A nanobody on a response regulator domain: predicting the effect of single swaps

Target, a response regulatory domain-containing protein from the Bacteroidota/Chlorobiota group (possibly one domain of a longer protein): MSKDTVLVVEDDQLLREVIEDLLQIYEIKVKTVGSSIEADAWLEAHIPDIIICDLFLPTESGIQWLNKVSDRLIKRNSSVILLSADHQRTDEMLKDGPISPLVKHQLKKPFKNDELVRLINLLQVNT
Starting binder, a nanobody: QVQLVESGGGPVEAGGSLRLSCAASGRPFRVMDKAWFRQAPGKEREFLSVLRVLSNSTSIADSVKGRFTMSRDPAKITVYLQMNGLKPEDTAVYYCAASWTIGLDAFDKPEEYDDWGQGTQVTVSS

A model of the two together, with the target as the first chain:
Amino acid sequence: MSKDTVLVVEDDQLLREVIEDLLQIYEIKVKTVGSSIEADAWLEAHIPDIIICDLFLPTESGIQWLNKVSDRLIKRNSSVILLSADHQRTDEMLKDGPISPLVKHQLKKPFKNDELVRLINLLQVNT
Amino acid sequence: QVQLVESGGGPVEAGGSLRLSCAASGRPFRVMDKAWFRQAPGKEREFLSVLRVLSNSTSIADSVKGRFTMSRDPAKITVYLQMNGLKPEDTAVYYCAASWTIGLDAFDKPEEYDDWGQGTQVTVSS
């Protein structure tokens, strides 16, 4: 199965840079992208073991995009962490979609940097 | 855990200037929000300034705006508090603090900060 690489899909450049720096500090292999278009390009040659995806992306919801690419993620049993800024009705957005079984956590912004690292380490051990 | 060490305090005459430094060791200081507080004798800790990583900006408390400025080194492992026009009422222990919260909103509250230095004394004589 895919190992070690975390894909981060987040359109806020400063948050993307902070998450990348954080994961590199803890020696977690990471690729960050600012859009679903960039994510799609990366996925042509790579499959992550963990995706951290913002609920809202520039051209579509993160859940809509994740459902579109779910077949490759399901094949690799990738884990999904959703990032959200507010209380959102994400349960209804996930209902019966193919990505739903892979969504392991919804991380609310703001979040503790050690919480994100802990979740990643937990998910990587179980995969 | 992050270890913080303040330096640059000491005695200074009224109207003078000091530059405080906060050196950090340990992970992950460069991605943390960083703040300066002070505590005068018999008073609560007072927020002075914060450098917020998600906006790449600083905020300064109104009580010291125009006299104090906060900055950081290019490596993002040291932060500074430049204090000009010092007054006797600025006499206090000055603390550096850092928060593990990414996207901290209530940045002026001491309880939002996870790591603290031991403080450096600033004494302003008239």
């Amino acid at each position: 199965m895919s190992k070690d690489t975390v894909l981060v899909v987040e359109d806020d450049q400063l948050l993307r840079e902070v998450i990348e720096d954080l994961l590199q500090i803890y020696e977690i292999k990471v690729k960050t992208v600012g859009s679903s278009i960039e994510a799609d390009a990366w996925l042509e040659a790579h499959i992550p073991d963990i995706i951290i995806c913002d609920l809202f992306l520039p051209t579509e919801s993160g859940i809509q995009w994740l459902n579109k690419v779910s077949d490759r993620l399901i094949k690799r049993n990738s884990s999904v962490i959703l990032l959200s800024a507010d209380h959102q009705r994400t349960d209804e957005m996930l209902k019966d979609g193919p990505i739903s079984p892979l969504v392991k956590h919804q991380l609310k912004k703001p979040f503790k940097n050690d919480e994100l690292v802990r979740l990643i380490n937990l998910l990587q051990v179980n995969t | 855990q992050v270890q913080l060490v303040e330096s640059g305090g000491g005695p200074v005459e009224a109207g003078g200037s000091l530059r405080l430094s906060c050196a950090a060791s340990g992970r992950p200081f460069r991605v943390m929000d960083k703040a300066w507080f002070r505590q005068a004798p018999g008073k609560e800790r007072e927020f002075l300034s914060v450098l917020r990583v998600l906006s790449n900006s600083t905020s300064i408390a109104d009580s010291v705006k125009g006299r104090f400025t906060m900055s950081r080194d290019p490596a993002k492992i040291t932060v500074y508090l430049q204090m000009n026009g010092l007054k006797p009422e600025d006499t206090a222990v000055y603390y550096c603090a850092a928060s593990w919260t990414i996207g901290l909103d209530a940045f002026d509250k001491p309880e939002e900060y996870d790591d603290w230095g031991q403080g450096t004394q600033v004494t302003v004589s008239s």

Domains of this family typically act as switches in bacterial signalling. Residues are numbered sequentially along each chain shown, not by an antibody scheme. The structures and binding effects below are all computed estimates, and only experiments could confirm them.

The site on the target combines two surfaces. One is helical and mostly greasy: Leu14, Leu15, Val18, Asp21, Leu22, Ile25 and Tyr26. The other is the stretch Pro110, Phe111, Lys112 and Asn113, more polar towards its end.

In the starting model, the binder's CDR1 and CDR2 cover the helical surface. Arg27 and Arg30 lie on target Ile25, Val31 touches Asp21 and Ile25, and Val53 and Leu54 rest on Val18. CDR3 follows the other stretch: Trp100 meets Asn113, Thr101 meets Pro110 and Lys112, Ile102 sits among Val18, Phe111 and Asn113, and Asp114 pairs with Lys112. Each mutant below is compared with the reference, the best design so far, which at first is the starting binder.

Problem: Val31 is in CDR1, facing the helical surface. What does the swap Val31 to Leu do?
Solution: This mutant is less likely to bind, by the model, so the reference stays. Val31 packs against target Asp21 and Ile25, whereas Leu31 has no placement the model trusts. Leucine is just as greasy but larger, so the space here may be too tight for it.

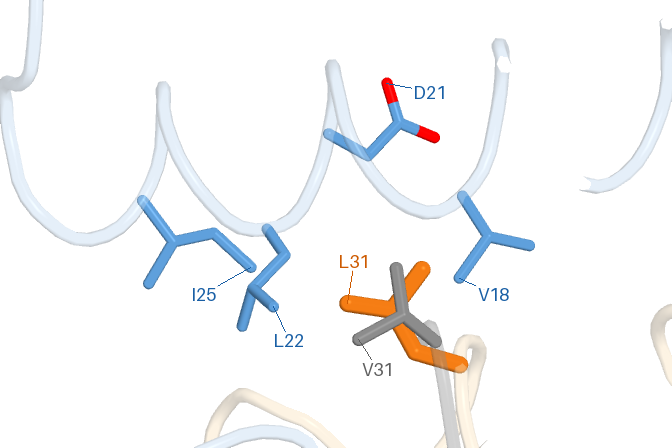
Val31 to Leu, with the old side chain in gray, the new one in orange, and target residues Val18, Asp21, Leu22 and Ile25 in blue. In every panel, a dashed line is a polar contact in that particular model; only those that persist from model to model count as bonds in the text.

Problem: Arg30, also in CDR1, reaches the same helix. What follows from Arg30 to Gly?
Solution: By the model, the mutant is about as likely to bind as the reference, which is kept. Arg30 lies against target Ile25, and Gly30, with no side chain, holds no lasting contact. The arginine's contact therefore seems to contribute little.

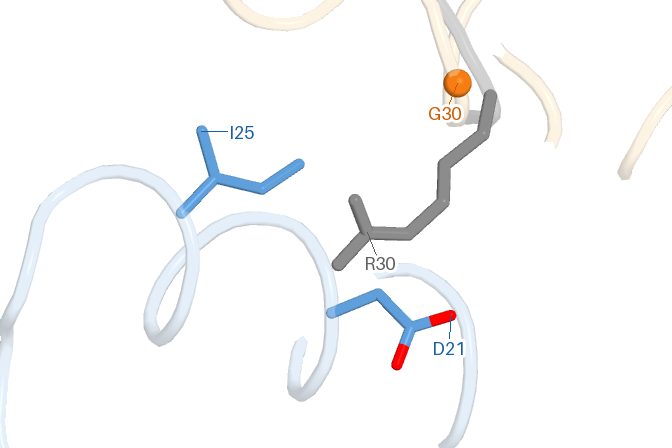
Arg30 to Gly, beside target residues Asp21 and Ile25.

Problem: Pro28 sits in CDR1 near the end of the target helix. How does Pro28 to Tyr fare?
Solution: It is much less likely to bind, by the model, and is dropped. Pro28 only grazes target Ile25, Tyr26 and Asn113. The model cannot settle where Tyr28 goes, perhaps because a large, rigid ring is hard to fit in this spot.

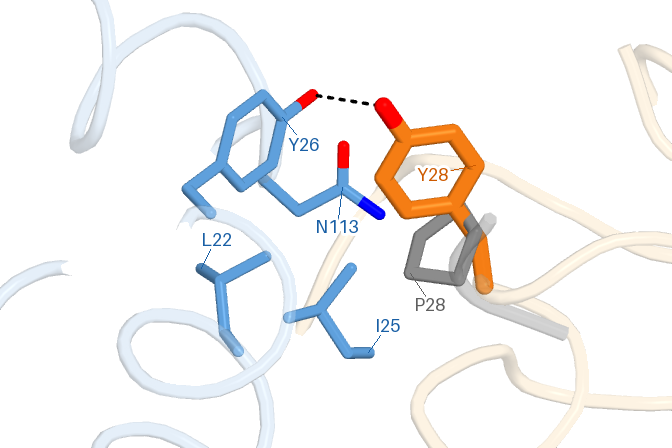
Pro28 to Tyr, near target residues Leu22, Ile25, Tyr26 and Asn113.

Problem: Leu54 belongs to CDR2. What happens with Leu54 to Ile, a swap between side chains of the same size and greasiness?
Solution: The model rates this mutant much less likely to bind, and the reference is unchanged. Leu54 rests on target Leu15 and Val18, while Ile54 gets no reliable position. Since size and greasiness match, side-chain shape may be what matters.

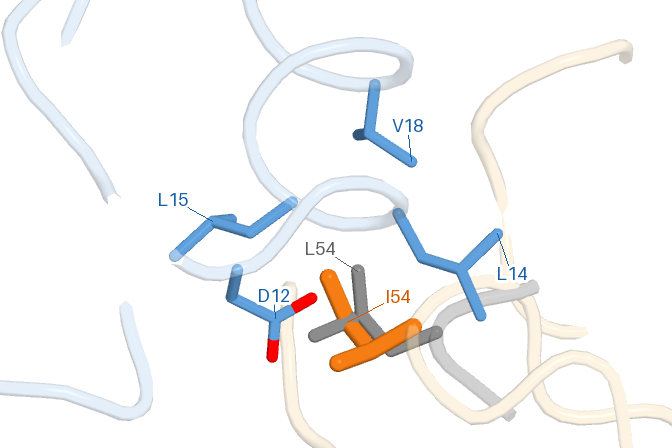
Leu54 to Ile, with target residues Asp12, Leu14, Leu15 and Val18.

Problem: Back at position 30 in CDR1, what does Arg30 to Phe do?
Solution: The mutant is less likely to bind, by the model, and is not carried forward. Phe30 still packs on target Ile25, just as Arg30 does, so the contacts do not explain the drop. As glycine is tolerated here, losing the arginine is an unlikely cause; the bulky aromatic ring may itself be the burden.

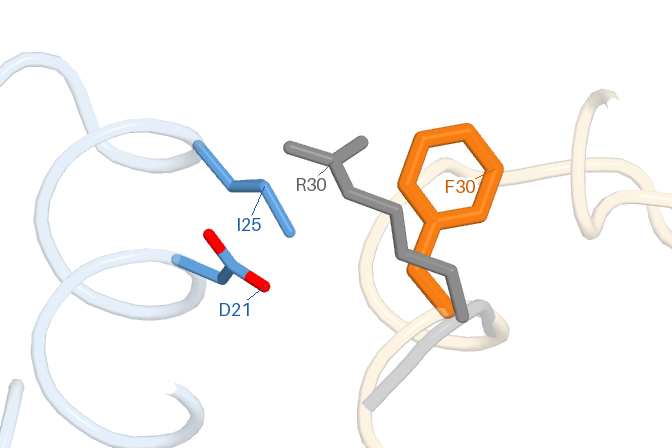
Arg30 to Phe, next to target residues Asp21 and Ile25.

Problem: Asp114 of the binder, in CDR3, lies near target Lys112. What is the effect of Asp114 to Phe?
Solution: Binding becomes less likely, by the model, and the reference keeps its aspartate. Asp114 forms a salt bridge with target Lys112, and Phe114 finds no stable partner. The binder's Thr101 also loses its hydrogen bond to Lys112. An uncharged ring cannot replace the attraction between opposite charges, which probably accounts for part of the loss.

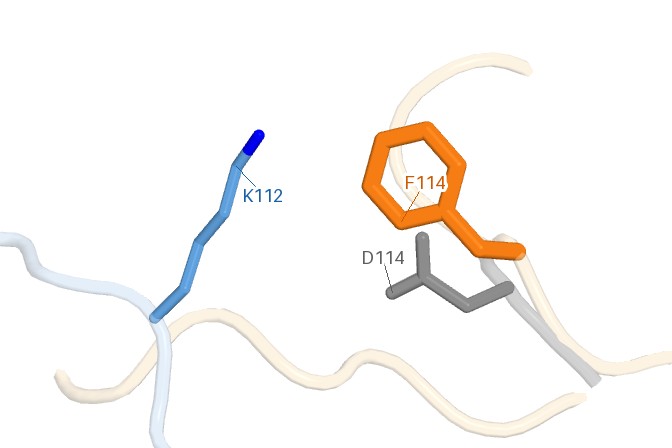
Asp114 to Phe, facing target residue Lys112.

Problem: Val31 in CDR1 is tested again. What does Val31 to Asn do?
Solution: It is much less likely to bind, by the model, so valine remains. The contacts of Val31 with target Asp21 and Ile25 give way to a side chain the model cannot place with confidence. Asparagine is polar, a likely mismatch for the greasy part of this surface.

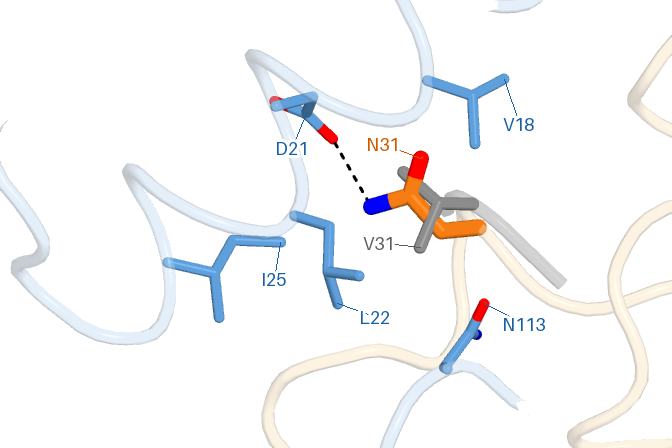
Val31 to Asn, among target residues Val18, Asp21, Leu22, Ile25 and Asn113.

Problem: Position 28 in CDR1 returns with a long, charged side chain. What comes of Pro28 to Arg?
Solution: The mutant and the reference are about equally likely to bind, by the model, and the reference stands. Arg28 hydrogen-bonds to target Tyr26, where Pro28 has only glancing contacts. Nearby, Arg30 gains a salt bridge with target Asp21 and Val31 reaches Val18, but Arg27 loses its hydrogen bond to the backbone of Ile25. These gains and losses may roughly cancel.

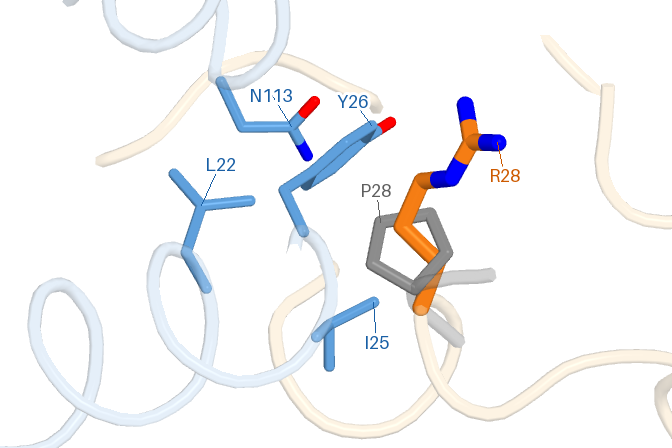
Pro28 to Arg, around target residues Leu22, Ile25, Tyr26 and Asn113.

Problem: Ile102 sits in CDR3, where the two target surfaces meet. What does Ile102 to Phe do?
Solution: By the model, this mutant is much less likely to bind, and isoleucine is kept. Ile102 packs on target Val18, Phe111 and Asn113, and its backbone hydrogen-bonds with the backbone of Phe111. Phe102 has no dependable pose. The aromatic ring is probably too large for the space isoleucine fills.

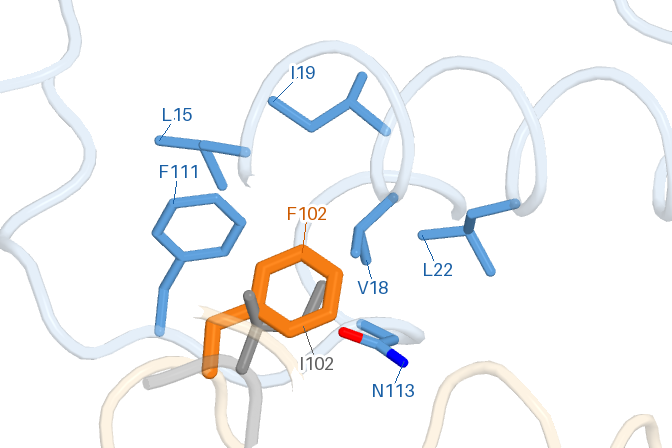
Ile102 to Phe, with target residues Leu15, Val18, Ile19, Leu22, Phe111 and Asn113.

Problem: Leu54 in CDR2 is swapped for a longer, more flexible greasy residue. How does Leu54 to Met turn out?
Solution: Much less likely to bind, by the model, so the reference holds. Leu54 touches target Leu15 and Val18, but the position of Met54 stays uncertain. Methionine is greasy too, so greasiness alone does not seem enough; the particular shape of leucine may matter.

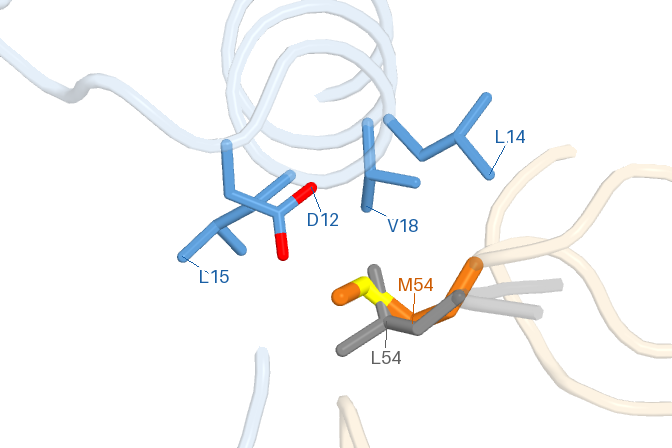
Leu54 to Met, beside target residues Asp12, Leu14, Leu15 and Val18.

Problem: Gly103 in CDR3 passes close to target Pro110. What does Gly103 to Leu do?
Solution: The model makes it much less likely to bind, and glycine stays. Gly103 has only a slight contact with target Pro110, and Leu103 cannot be placed reliably. There may simply be no room for a side chain where glycine has none.

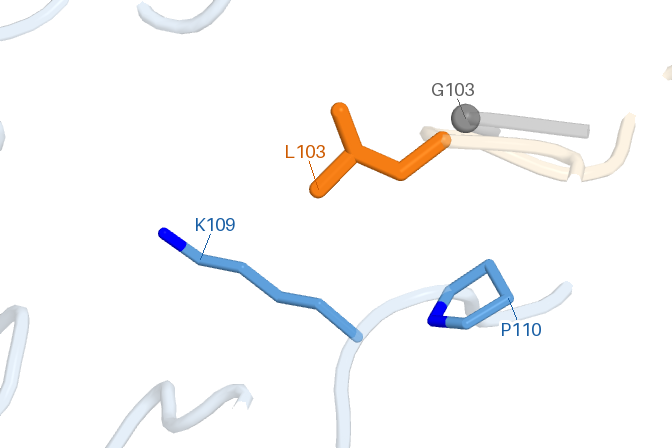
Gly103 to Leu, near target residues Lys109 and Pro110.

Problem: Trp100 is in CDR3, beside the polar end of the site. What is the result of Trp100 to Asp?
Solution: This mutant is more likely to bind, by the model, and becomes the new reference. The hydrogen bonds from residue 100's backbone to target Asn113 survive. What goes is the tryptophan ring's packing on Asn113 and Asp114, and Asp100 now sits near the like charge of target Asp114. The gain comes despite that clash, perhaps because a small polar side chain suits these polar neighbours better than a large greasy ring.

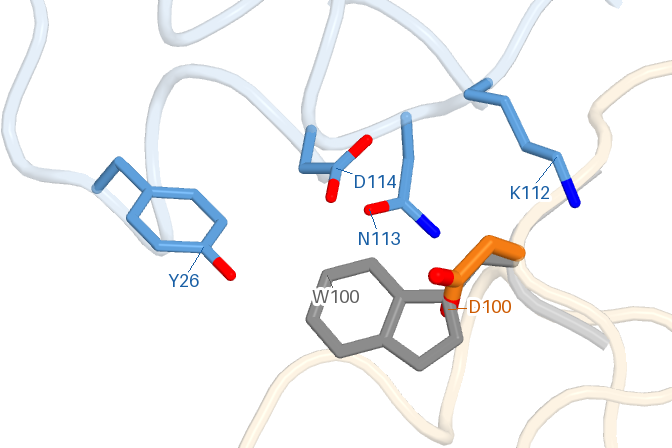
Trp100 to Asp, with target residues Tyr26, Lys112, Asn113 and Asp114.

Problem: With Asp100 in place, position 54 in CDR2 is swapped again. What does Leu54 to Pro do?
Solution: It is less likely to bind, by the model, and leucine is retained. Pro54 packs on target Leu14, Glu17 and Val18, where Leu54 uses Leu15 and Val18. Val31 still packs on Ile25, a contact absent from the reference pose, but Arg27 loses its hydrogen bond to that residue's backbone, Arg30 its packing there, and Val53 its contact with Val18. The rigid proline may shift the loops at the expense of these neighbours.

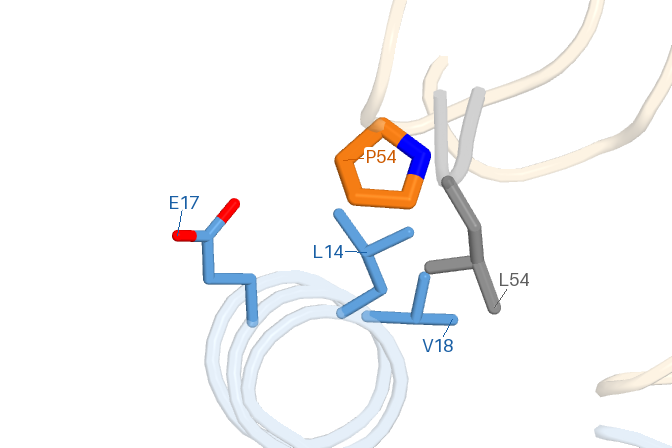
Leu54 to Pro, the old binder laid onto the new pose, with target residues Leu14, Glu17 and Val18.

Problem: Asp100 in CDR3 can lose its charge while keeping nearly the same size. What does Asp100 to Asn do?
Solution: The mutant is more likely to bind, by the model, and takes over as the reference. The backbone hydrogen bonds to target Asn113 are unchanged, and the Asn100 side chain now packs on Asn113. The likely reason is charge: neutral asparagine no longer sets a negative charge near target Asp114.

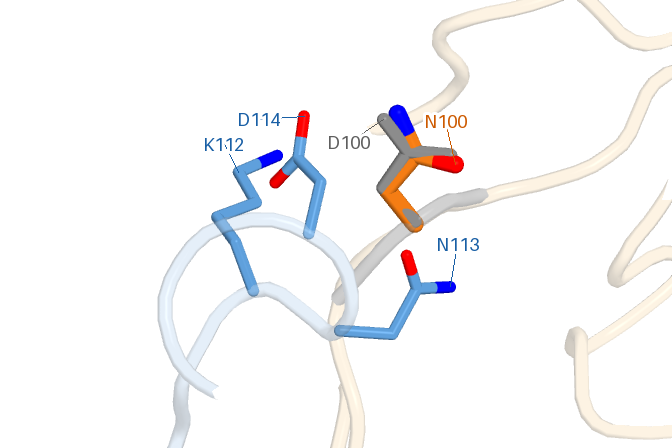
Asp100 to Asn, beside target residues Lys112, Asn113 and Asp114.

Problem: Thr101, the next residue in CDR3, lies by target Pro110 and Lys112. What does Thr101 to Gln do?
Solution: By the model, binding is less likely, so threonine stays. Gln101 keeps the packing on target Pro110 but not the hydrogen bond to Lys112. Glutamine is polar as well, so its greater length may be what spoils the fit.

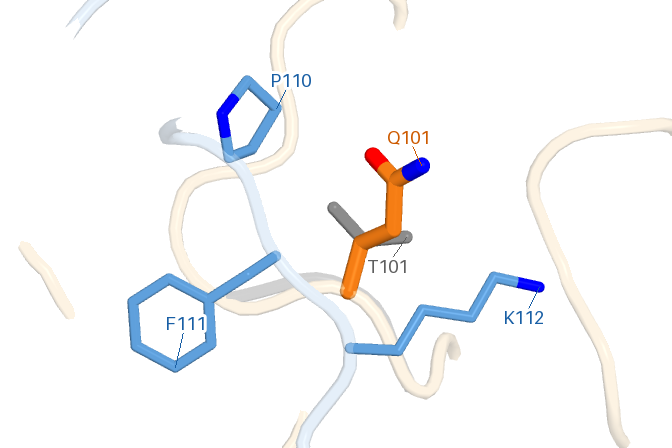
Thr101 to Gln, with target residues Pro110, Phe111 and Lys112.

Problem: Leu54 to Pro is tried once more in CDR2, now with Asn100 in the reference. What does it do here?
Solution: It is about as likely to bind as the reference, by the model, and is not adopted. Pro54 exchanges target Leu15 and Val18 for Leu14 and Glu17. Val31 gains packing on Val18 and Ile25, and Ser55 on Leu14. In return, Arg27 loses its hydrogen bond to the backbone of Ile25, and Pro28 its packing on Leu22 and Ile25. The exchange looks roughly even.

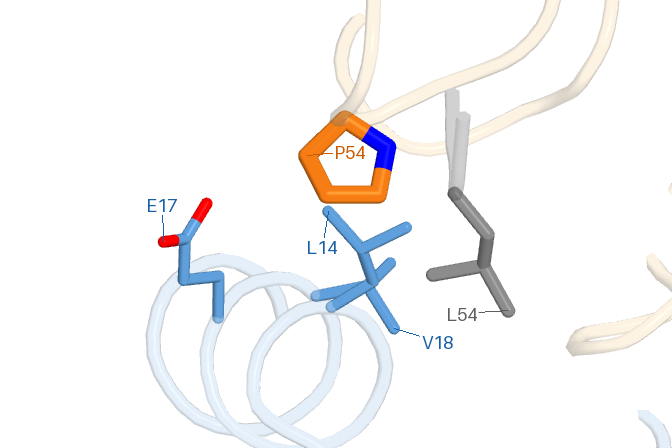
Leu54 to Pro beside Asn100, the old binder laid onto the new pose, with target residues Leu14, Glu17 and Val18.

Problem: Pro28 in CDR1 now packs on target Leu22, Ile25 and Tyr26. What does Pro28 to Leu do?
Solution: This mutant is more likely to bind, by the model, and becomes the reference. Its own contacts do not explain why: Leu28 touches Leu22, Ile25, Tyr26 and Asn113 only lightly. Val31 does gain packing on target Val18. A flexible, greasy side chain may be easier to accommodate beside this surface, but the cause remains uncertain.

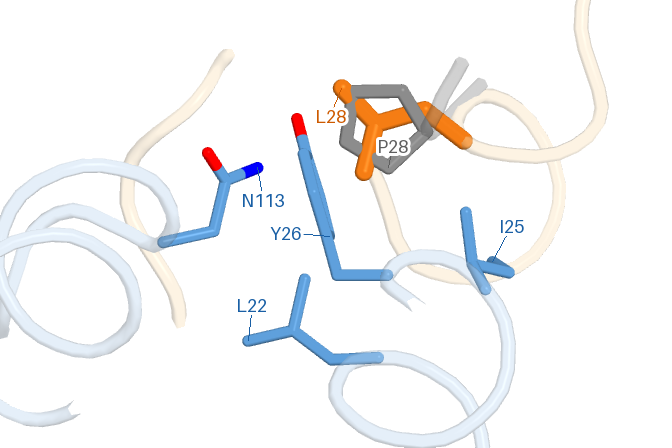
Pro28 to Leu, with target residues Leu22, Ile25, Tyr26 and Asn113.

Problem: Ile102 in CDR3 is swapped for the largest aromatic residue. What does Ile102 to Trp do?
Solution: It is much less likely to bind, by the model, and isoleucine remains. Trp102 packs on target Val18, Leu22, Phe111 and Asn113, and the backbone hydrogen bond with Phe111 persists, yet Thr101 loses its packing on Pro110. More surface touched does not help here; the ring's size probably strains the fit.

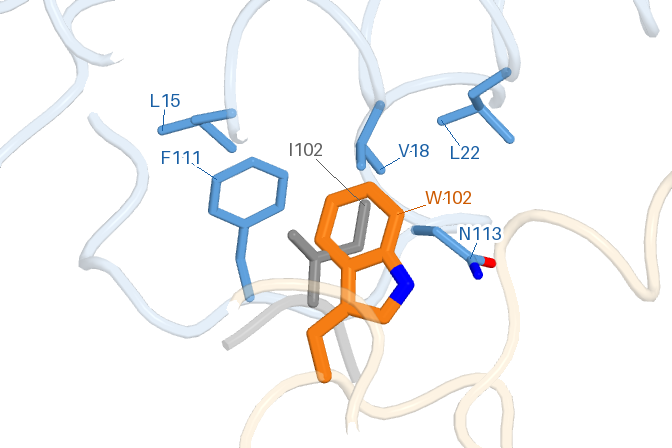
Ile102 to Trp, among target residues Val18, Leu15, Leu22, Phe111 and Asn113.

The best design is therefore the last reference, which carries Leu28 and Asn100. By the model, it is much more likely to bind than the starting nanobody: QVQLVESGGGPVEAGGSLRLSCAASGRLFRVMDKAWFRQAPGKEREFLSVLRVLSNSTSIADSVKGRFTMSRDPAKITVYLQMNGLKPEDTAVYYCAASNTIGLDAFDKPEEYDDWGQGTQVTVSS

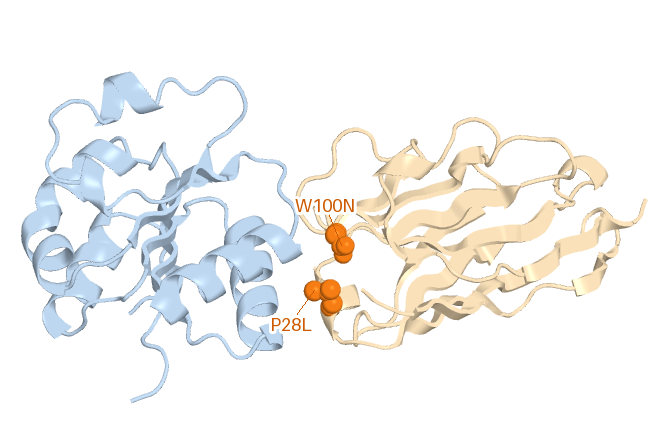
The whole final complex, with the target in pale blue, the binder in pale orange, and the side chains that differ from the start as orange spheres.

What does this target want from a binder? On the helical surface, the predictions favor compact greasy side chains of the right shape. Val31 does better than the larger leucine or the polar asparagine. Leu54 does better than isoleucine or methionine; proline there is worse in one background and neutral in another, so it offers no clear gain. At position 28, leucine is favored, arginine is neutral and tyrosine is best avoided. Position 30 needs no side chain, but phenylalanine does harm. Arg27 and Val53 also touch this surface, though neither is tested directly.

Along the other stretch, the predictions favor a close match of size and charge. At position 100, the backbone makes the hydrogen bonds to target Asn113, and the side chain should be small, polar and uncharged, as in asparagine. Thr101 is worth keeping for its bond to Lys112, and Asp114 for its salt bridge with the same lysine. Ile102 fills the junction between the surfaces, where both larger aromatic rings do badly, and Gly103 should stay free of a leucine side chain. Overall, the advice is to avoid added bulk in the tight places, a negative charge near target Asp114, and any swap that gives up the partners of Lys112.